# Swapping side chains on a minibinder for a UPF0250 protein

A methionine sat at the heart of the binding site, offering its flexible, oily side chain from a strand near the end of the chain. It belonged to the target, the UPF0250 protein SAMN02745752_02316 from Gammaproteobacteria.

Target sequence: MQKPEANKQADQQNQSAATATSCAAENPPRIEFPCEYPIKVMGAAAPDFKACILDVLVQAETEYLHETVTVVDSKNGRFQSVRITIQAQSADHLSQLHEALRATGRVQMVL

Starting binder, 65 residues: GEWVDVEIEAPSPAIYETARELLREEFREQGLRPRFRFRRSPRRARVRFRRPSGSFEYEAPLLLQ

Folding the sequences together gives this model.
Amino acid sequence: MQKPEANKQADQQNQSAATATSCAAENPPRIEFPCEYPIKVMGAAAPDFKACILDVLVQAETEYLHETVTVVDSKNGRFQSVRITIQAQSADHLSQLHEALRATGRVQMVL
Amino acid sequence: GEWVDVEIEAPSPAIYETARELLREEFREQGLRPRFRFRRSPRRARVRFRRPSGSFEYEAPLLLQ
Repeated sequence: MQKPEANKQADQQNQSAATATSCAAENPPRIEFPCEYPIKVMGAAAPDFKACILDVLVQAETEYLHETVTVVDSKNGRFQSVRITIQAQSADHLSQLHEALRATGRVQMVL
Repeated sequence: GEWVDVEIEAPSPAIYETARELLREEFREQGLRPRFRFRRSPRRARVRFRRPSGSFEYEAPLLLQ
């Protein structure tokens, strides 16, 4: 009846205790929140793409380091990557931000 | 440059091809040589990265529409 949840959060550190075998890990080591979290937001190039992404950050109450914002165009000009270091508050915060970015219909990938 | 194994899980080949194009350009900028593998998955769209040494793996969601 009681299911052991050994699910995540702090338990993720126990997995990395076998550090010599990090190649067996399915996920990266746990992230300590809050933290400065660099992201790359990629989508079709457009004159307002950067502004669109920054508006999403503001609406999602995501603080970011303004001096870290850069935009890189793909070689053929079809795509742009907006690179931003944000203040990530939690895994839920990141999930909510990803949902908000998806909702624009303009974001293809976030790394 | 260094090789990177890239597994793209996507519900369709079209989504796979778009993600591959985006990642190919990203890895070119970094001087990395990606090897892509398509995993069809109706329930999930994500990218997993792995170096040949197997010492590092990174996972990112795909937000393609």

That methionine, Met109, met the binder's Leu22, Leu23 and Leu62. Glutamates on the binder's first helix paired with the target's Lys40, Arg78 and Arg83, while the binder's tail made backbone hydrogen bonds with target Gln108.

Each round applied its swaps to the current lead, the best design up to that point. All structures and binding effects here were computed, and none is an experimental observation.

Round 1. With p.Leu62Phe and p.Leu63Phe, the variant scored above the starting design and became the current lead. Both tail positions kept their target partners: Met109 for Phe62, and Leu101, Arg102, Val107, Gln108 and Val110 for Phe63. The binder shifted, and its Pro61 gained a backbone hydrogen bond with target Val110. The larger rings may have seated the tail better, though neither was tested alone.

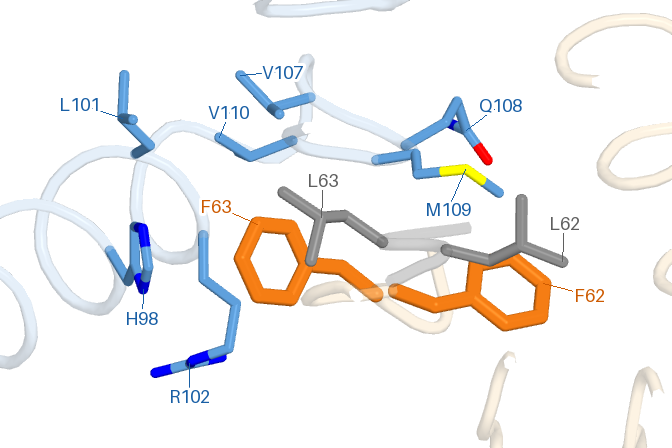
The swaps p.Leu62Phe and p.Leu63Phe, with old side chains in gray, new ones in orange and target residues, including Arg102, Val107 and Met109, in blue. The close-ups each come from a single predicted structure, whose polar contacts are dashed; some don't hold up in repeat predictions, and the text doesn't count them.

Round 2. Together, p.Phe56His and p.Phe63Tyr were predicted to weaken binding. His56 gave up the phenylalanine's contacts with target Glu5 and Pro28. Tyr63 stayed against target Arg102 and Gln108 but lost Leu101, Val107 and Val110. A hydroxyl may have suited that hydrophobic patch poorly, although either swap could have been responsible.

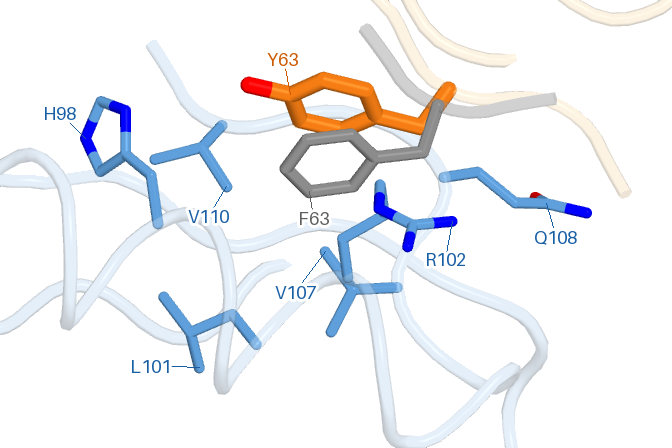
The swap p.Phe63Tyr beside target Leu101, Arg102, Val107 and Val110.

Round 3. The pair p.Glu25Lys and p.Phe63Tyr scored far below the current lead. Binder Glu25 had rested against target Ser74 and Lys75, hydrogen bonding to the latter's backbone. The variant could not be placed reliably, so repulsion between the new lysine and Lys75 remained a guess, inseparable from the tyrosine's effect.

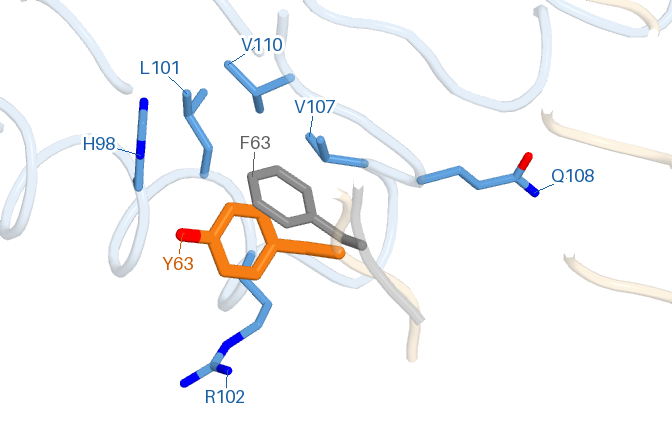
A view of p.Phe63Tyr with target His98, Arg102 and Gln108.

Round 4. Carrying p.Glu21Gln and p.Phe27Asp, the design was expected to be a weaker binder. Glu21 had formed a salt bridge with target Arg78, hydrogen bonded to Asn76 and leaned on Phe79, whereas neutral Gln21 merely grazed Arg78. Binder position 27 hardly met the target in either form. Losing the charge pair was a plausible cause, but the aspartate might also have unsettled the binder's helix.

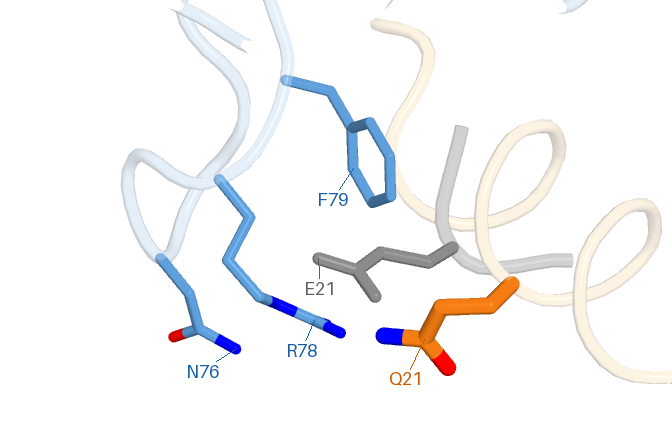
The swap p.Glu21Gln near target Asn76, Arg78 and Phe79.

Round 5. On its own, p.Glu57Leu was predicted to be damaging. Glu57 had only brushed target Glu5, Lys8 and Ala25, and the leucine found no lasting partner. Local contacts therefore explained little, although elsewhere binder Pro61 lost its hold on target Val110.

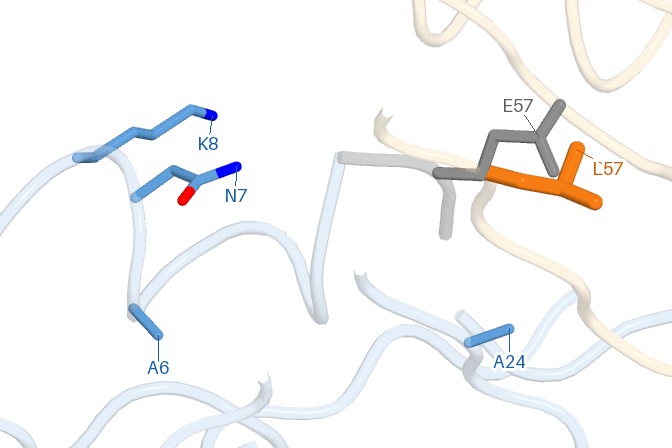
The swap p.Glu57Leu with target Ala6, Asn7, Lys8 and Ala24.

Round 6. Combining p.Val4Phe and p.Phe62Asn gave a design that scored below the current lead. Val4 had touched target Met1, and Phe62 had covered Met109. The new binding geometry was too uncertain to read. A small, polar asparagine seemed a poor partner for methionine, but the bulkier residue at position 4 may have contributed too.

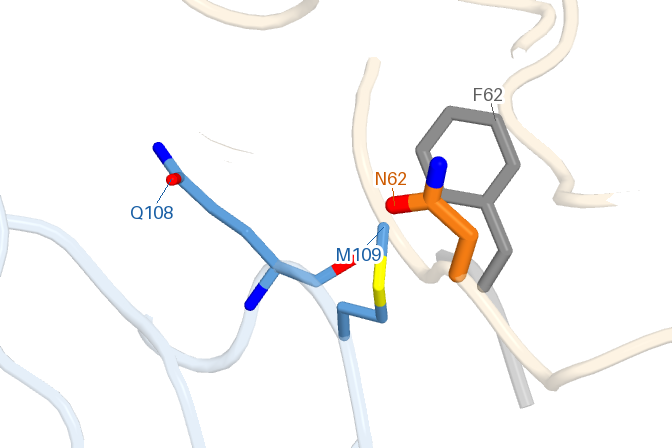
The swap p.Phe62Asn next to target Gln108 and Met109.

Round 7. The swaps p.Leu64Ala and p.Gln65Tyr were predicted to strengthen binding, and both entered the current lead. Position 64 had no stable target contact just before or after the change. Gln65 had touched target Gly105 and Gln108 and hydrogen bonded to the Val107 backbone. Tyr65 bonded to the backbones of both Arg102 and Val107 and lay against those residues and Gly105, suggesting a firmer anchor for the tail.

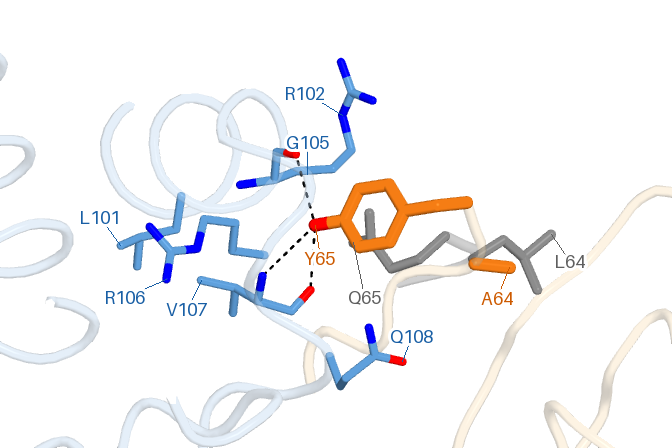
The swaps p.Leu64Ala and p.Gln65Tyr with target Arg102, Gly105 and Val107.

Round 8. With p.Phe27Ala and p.Tyr65Phe, the design was expected to be a much weaker binder. Position 27 lost only a glancing contact with target Cys23. Phe65, lacking the hydroxyl, lost the hydrogen bonds to target Arg102 and Val107 and settled against Gln108. This hinted that a ring alone was insufficient, though the alanine's share was unknown.

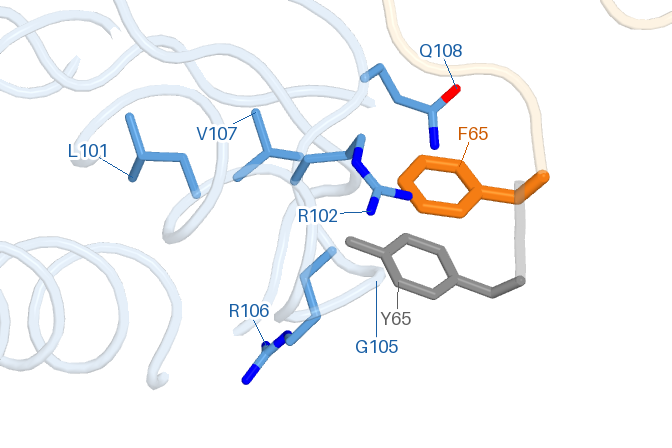
The swap p.Tyr65Phe among target Arg102, Val107 and Gln108.

Round 9. Making p.Phe63Ile and p.Tyr65Gln together was predicted to be highly damaging. Ile63 preserved the backbone hydrogen bond with target Gln108 but no longer reached His98. Gln65 exchanged the tyrosine's whole network for contact with Gln108. Both aromatic rings went at once, so their contributions could not be separated.

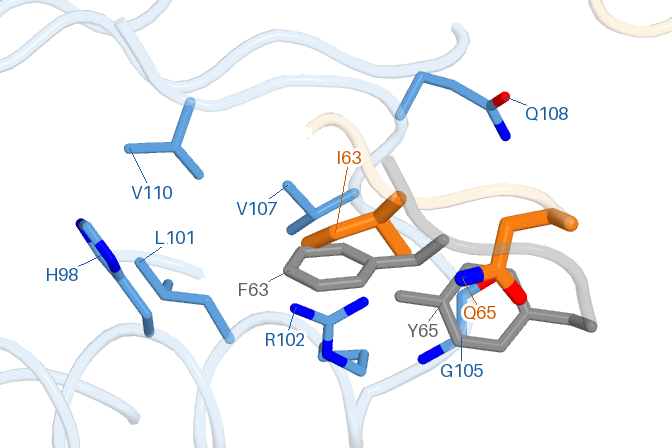
The swaps p.Phe63Ile and p.Tyr65Gln with target His98, Arg102, Val107 and Gln108.

Round 10. A variant bearing p.Ala19Arg and p.Glu21Met scored far below the current lead. It yielded no trustworthy arrangement on the target. Ala19 had sat just within reach of target Met109, where arginine might have been too bulky and polar, and a methionine could not reproduce Glu21's salt bridge with target Arg78. Either could have mattered.

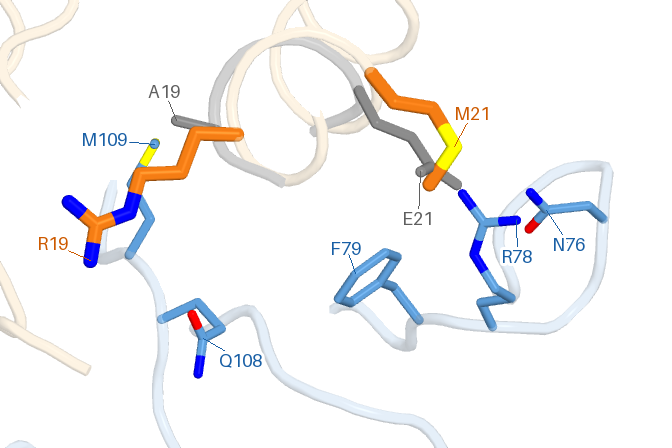
The swaps p.Ala19Arg and p.Glu21Met, laid onto the earlier design's pose, with target Arg78, Phe79 and Met109.

Round 11. The single swap p.Glu25Asp was predicted to be tolerated, scoring about level with the current lead, and was not kept. The shorter aspartate lost the hydrogen bond to the target's Lys75 backbone and only skimmed Ser74 and Lys75. That bond was apparently dispensable, at least with the negative charge retained.

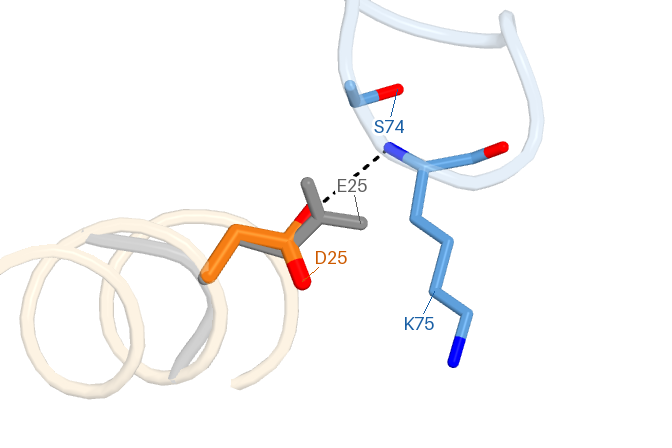
The swap p.Glu25Asp by target Ser74 and Lys75, with the old binder laid onto the new pose.

Round 12. Pairing p.Leu22Met with p.Tyr65Gln was predicted to weaken binding greatly. Met22 kept the leucine's contacts with target Met42 and Phe79 and added Gln108. Gln65 retained target Gly105 and the bond to Val107 but lost Arg102. The tail looked the likelier cause, although the methionine was never tested separately.

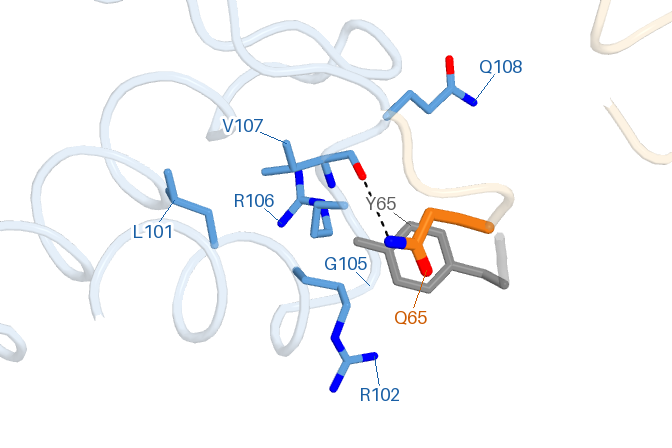
The swap p.Tyr65Gln beside target Arg102, Gly105 and Val107.

Round 13. After p.Phe56Glu, the design scored about the same as the current lead, which stayed in place. The ring's contact with target Pro28 gave way to a salt bridge with Lys8. One interaction may simply have compensated for the other.

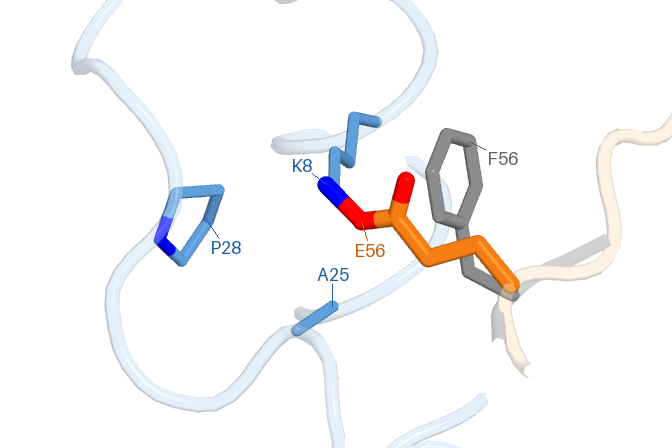
The swap p.Phe56Glu with target Lys8, Ala25 and Pro28, the old binder superimposed on the new pose.

Round 14. Introducing p.Pro52Arg was predicted to be advantageous, and the swap joined the current lead. Neither proline nor arginine made a persistent target contact from this loop, so the contacts did not explain the gain. The binder did shift, perhaps because removing proline freed the loop's backbone.

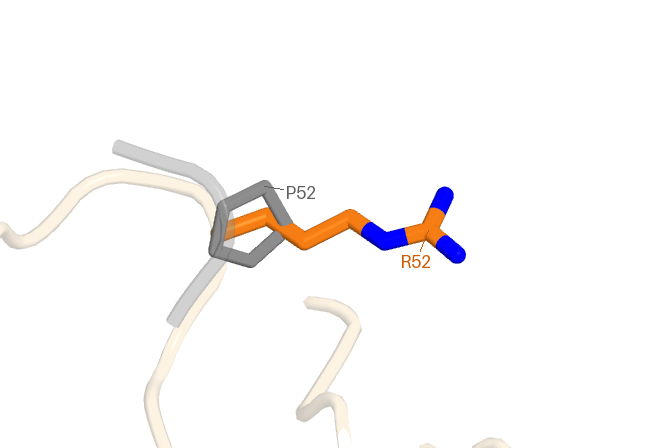
The swap p.Pro52Arg, with the old binder laid onto the new pose and no target residue close enough to draw.

Round 15. With p.Tyr58Phe alone, the design was expected to be a far weaker binder. Tyr58, on a binder strand, had rested on target Pro4, while Phe58 met Ala20 in a shifted complex. Only a hydroxyl had been removed, and no hydrogen bond to the target accounted for so large an effect.

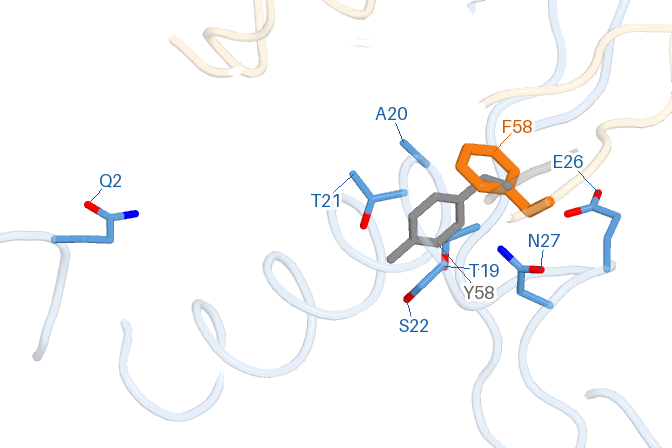
The swap p.Tyr58Phe near target Gln2, Ala20 and Asn27.

Round 16. The combination of p.Glu26Arg and p.Phe63Tyr scored far below the current lead. Glu26 had formed a salt bridge with target Lys40 and touched Leu111, while Phe63 had nestled against His98, Arg102 and Val107. No dependable complex emerged for the variant. Arginine facing Lys40 could have been repelled, but the tyrosine again clouded the attribution.

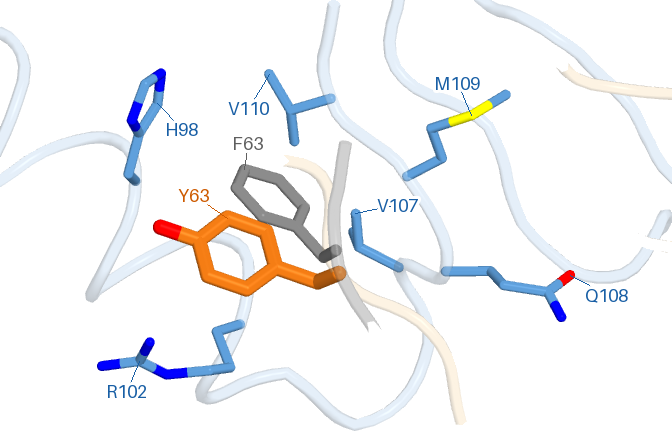
The swap p.Phe63Tyr amid target His98, Arg102 and Val107.

Round 17. By itself, p.Tyr65Gln was predicted to weaken binding sharply. The glutamine lay against target Gln108, without the tyrosine's hydrogen bonds to Arg102 and Val107 or its contact with Gly105. This isolated the value of Tyr65 and supported the inference that it had driven the gain in round 7.

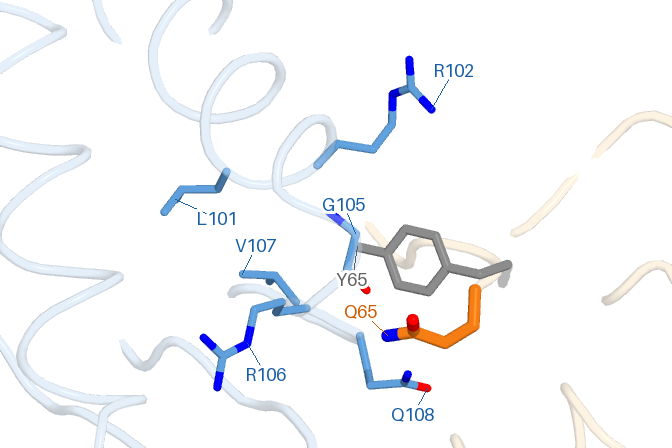
A view of p.Tyr65Gln with target Arg102, Gly105, Val107 and Gln108.

The best design was the one from round 14, carrying p.Pro52Arg, p.Leu62Phe, p.Leu63Phe, p.Leu64Ala and p.Gln65Tyr. It scored far above the starting design, and its interface was predicted with confidence.

Final binder: GEWVDVEIEAPSPAIYETARELLREEFREQGLRPRFRFRRSPRRARVRFRRRSGSFEYEAPFFAY

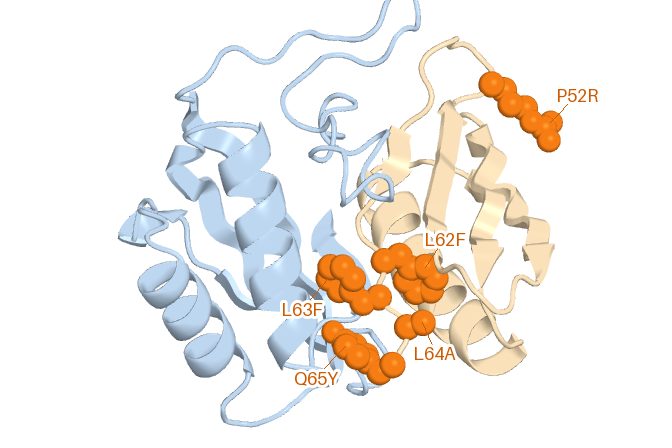
The whole final complex, with the target in pale blue, the binder in pale orange and side chains that differ from the start as orange spheres.

For this target, the predictions favored an aromatic binder tail running along the Met109 strand, with Pro61 and Phe63 making backbone hydrogen bonds to target Val110 and Gln108. Binder Phe62 covered Met109, and Phe63 lay against target His98, Arg102 and Val107. Designs with asparagine at 62, or tyrosine or isoleucine at 63, scored lower, though always alongside another swap. The clearest preference was for tyrosine at 65, which offered both a ring for packing and a hydroxyl for hydrogen bonding.

On the binder's helix, the favored designs set hydrophobic Leu22 and Leu23 against target Met42, Phe79, Met109 and Leu111. Around them, acidic side chains met the target's positive charges: Glu21 with Arg78, Glu26 with Lys40, and Glu29 with Lys40 and Arg83. Position 25 accepted either acid, and position 56, outside the helix, accepted phenylalanine or glutamate. The predictions also preferred arginine to proline at 52 and tyrosine to phenylalanine at 58, for reasons the contacts left open. They argued against giving up Tyr58 or Tyr65 and, more tentatively because those swaps came in pairs, against neutralizing Glu21 or putting positive charge at binder positions 19, 25 or 26.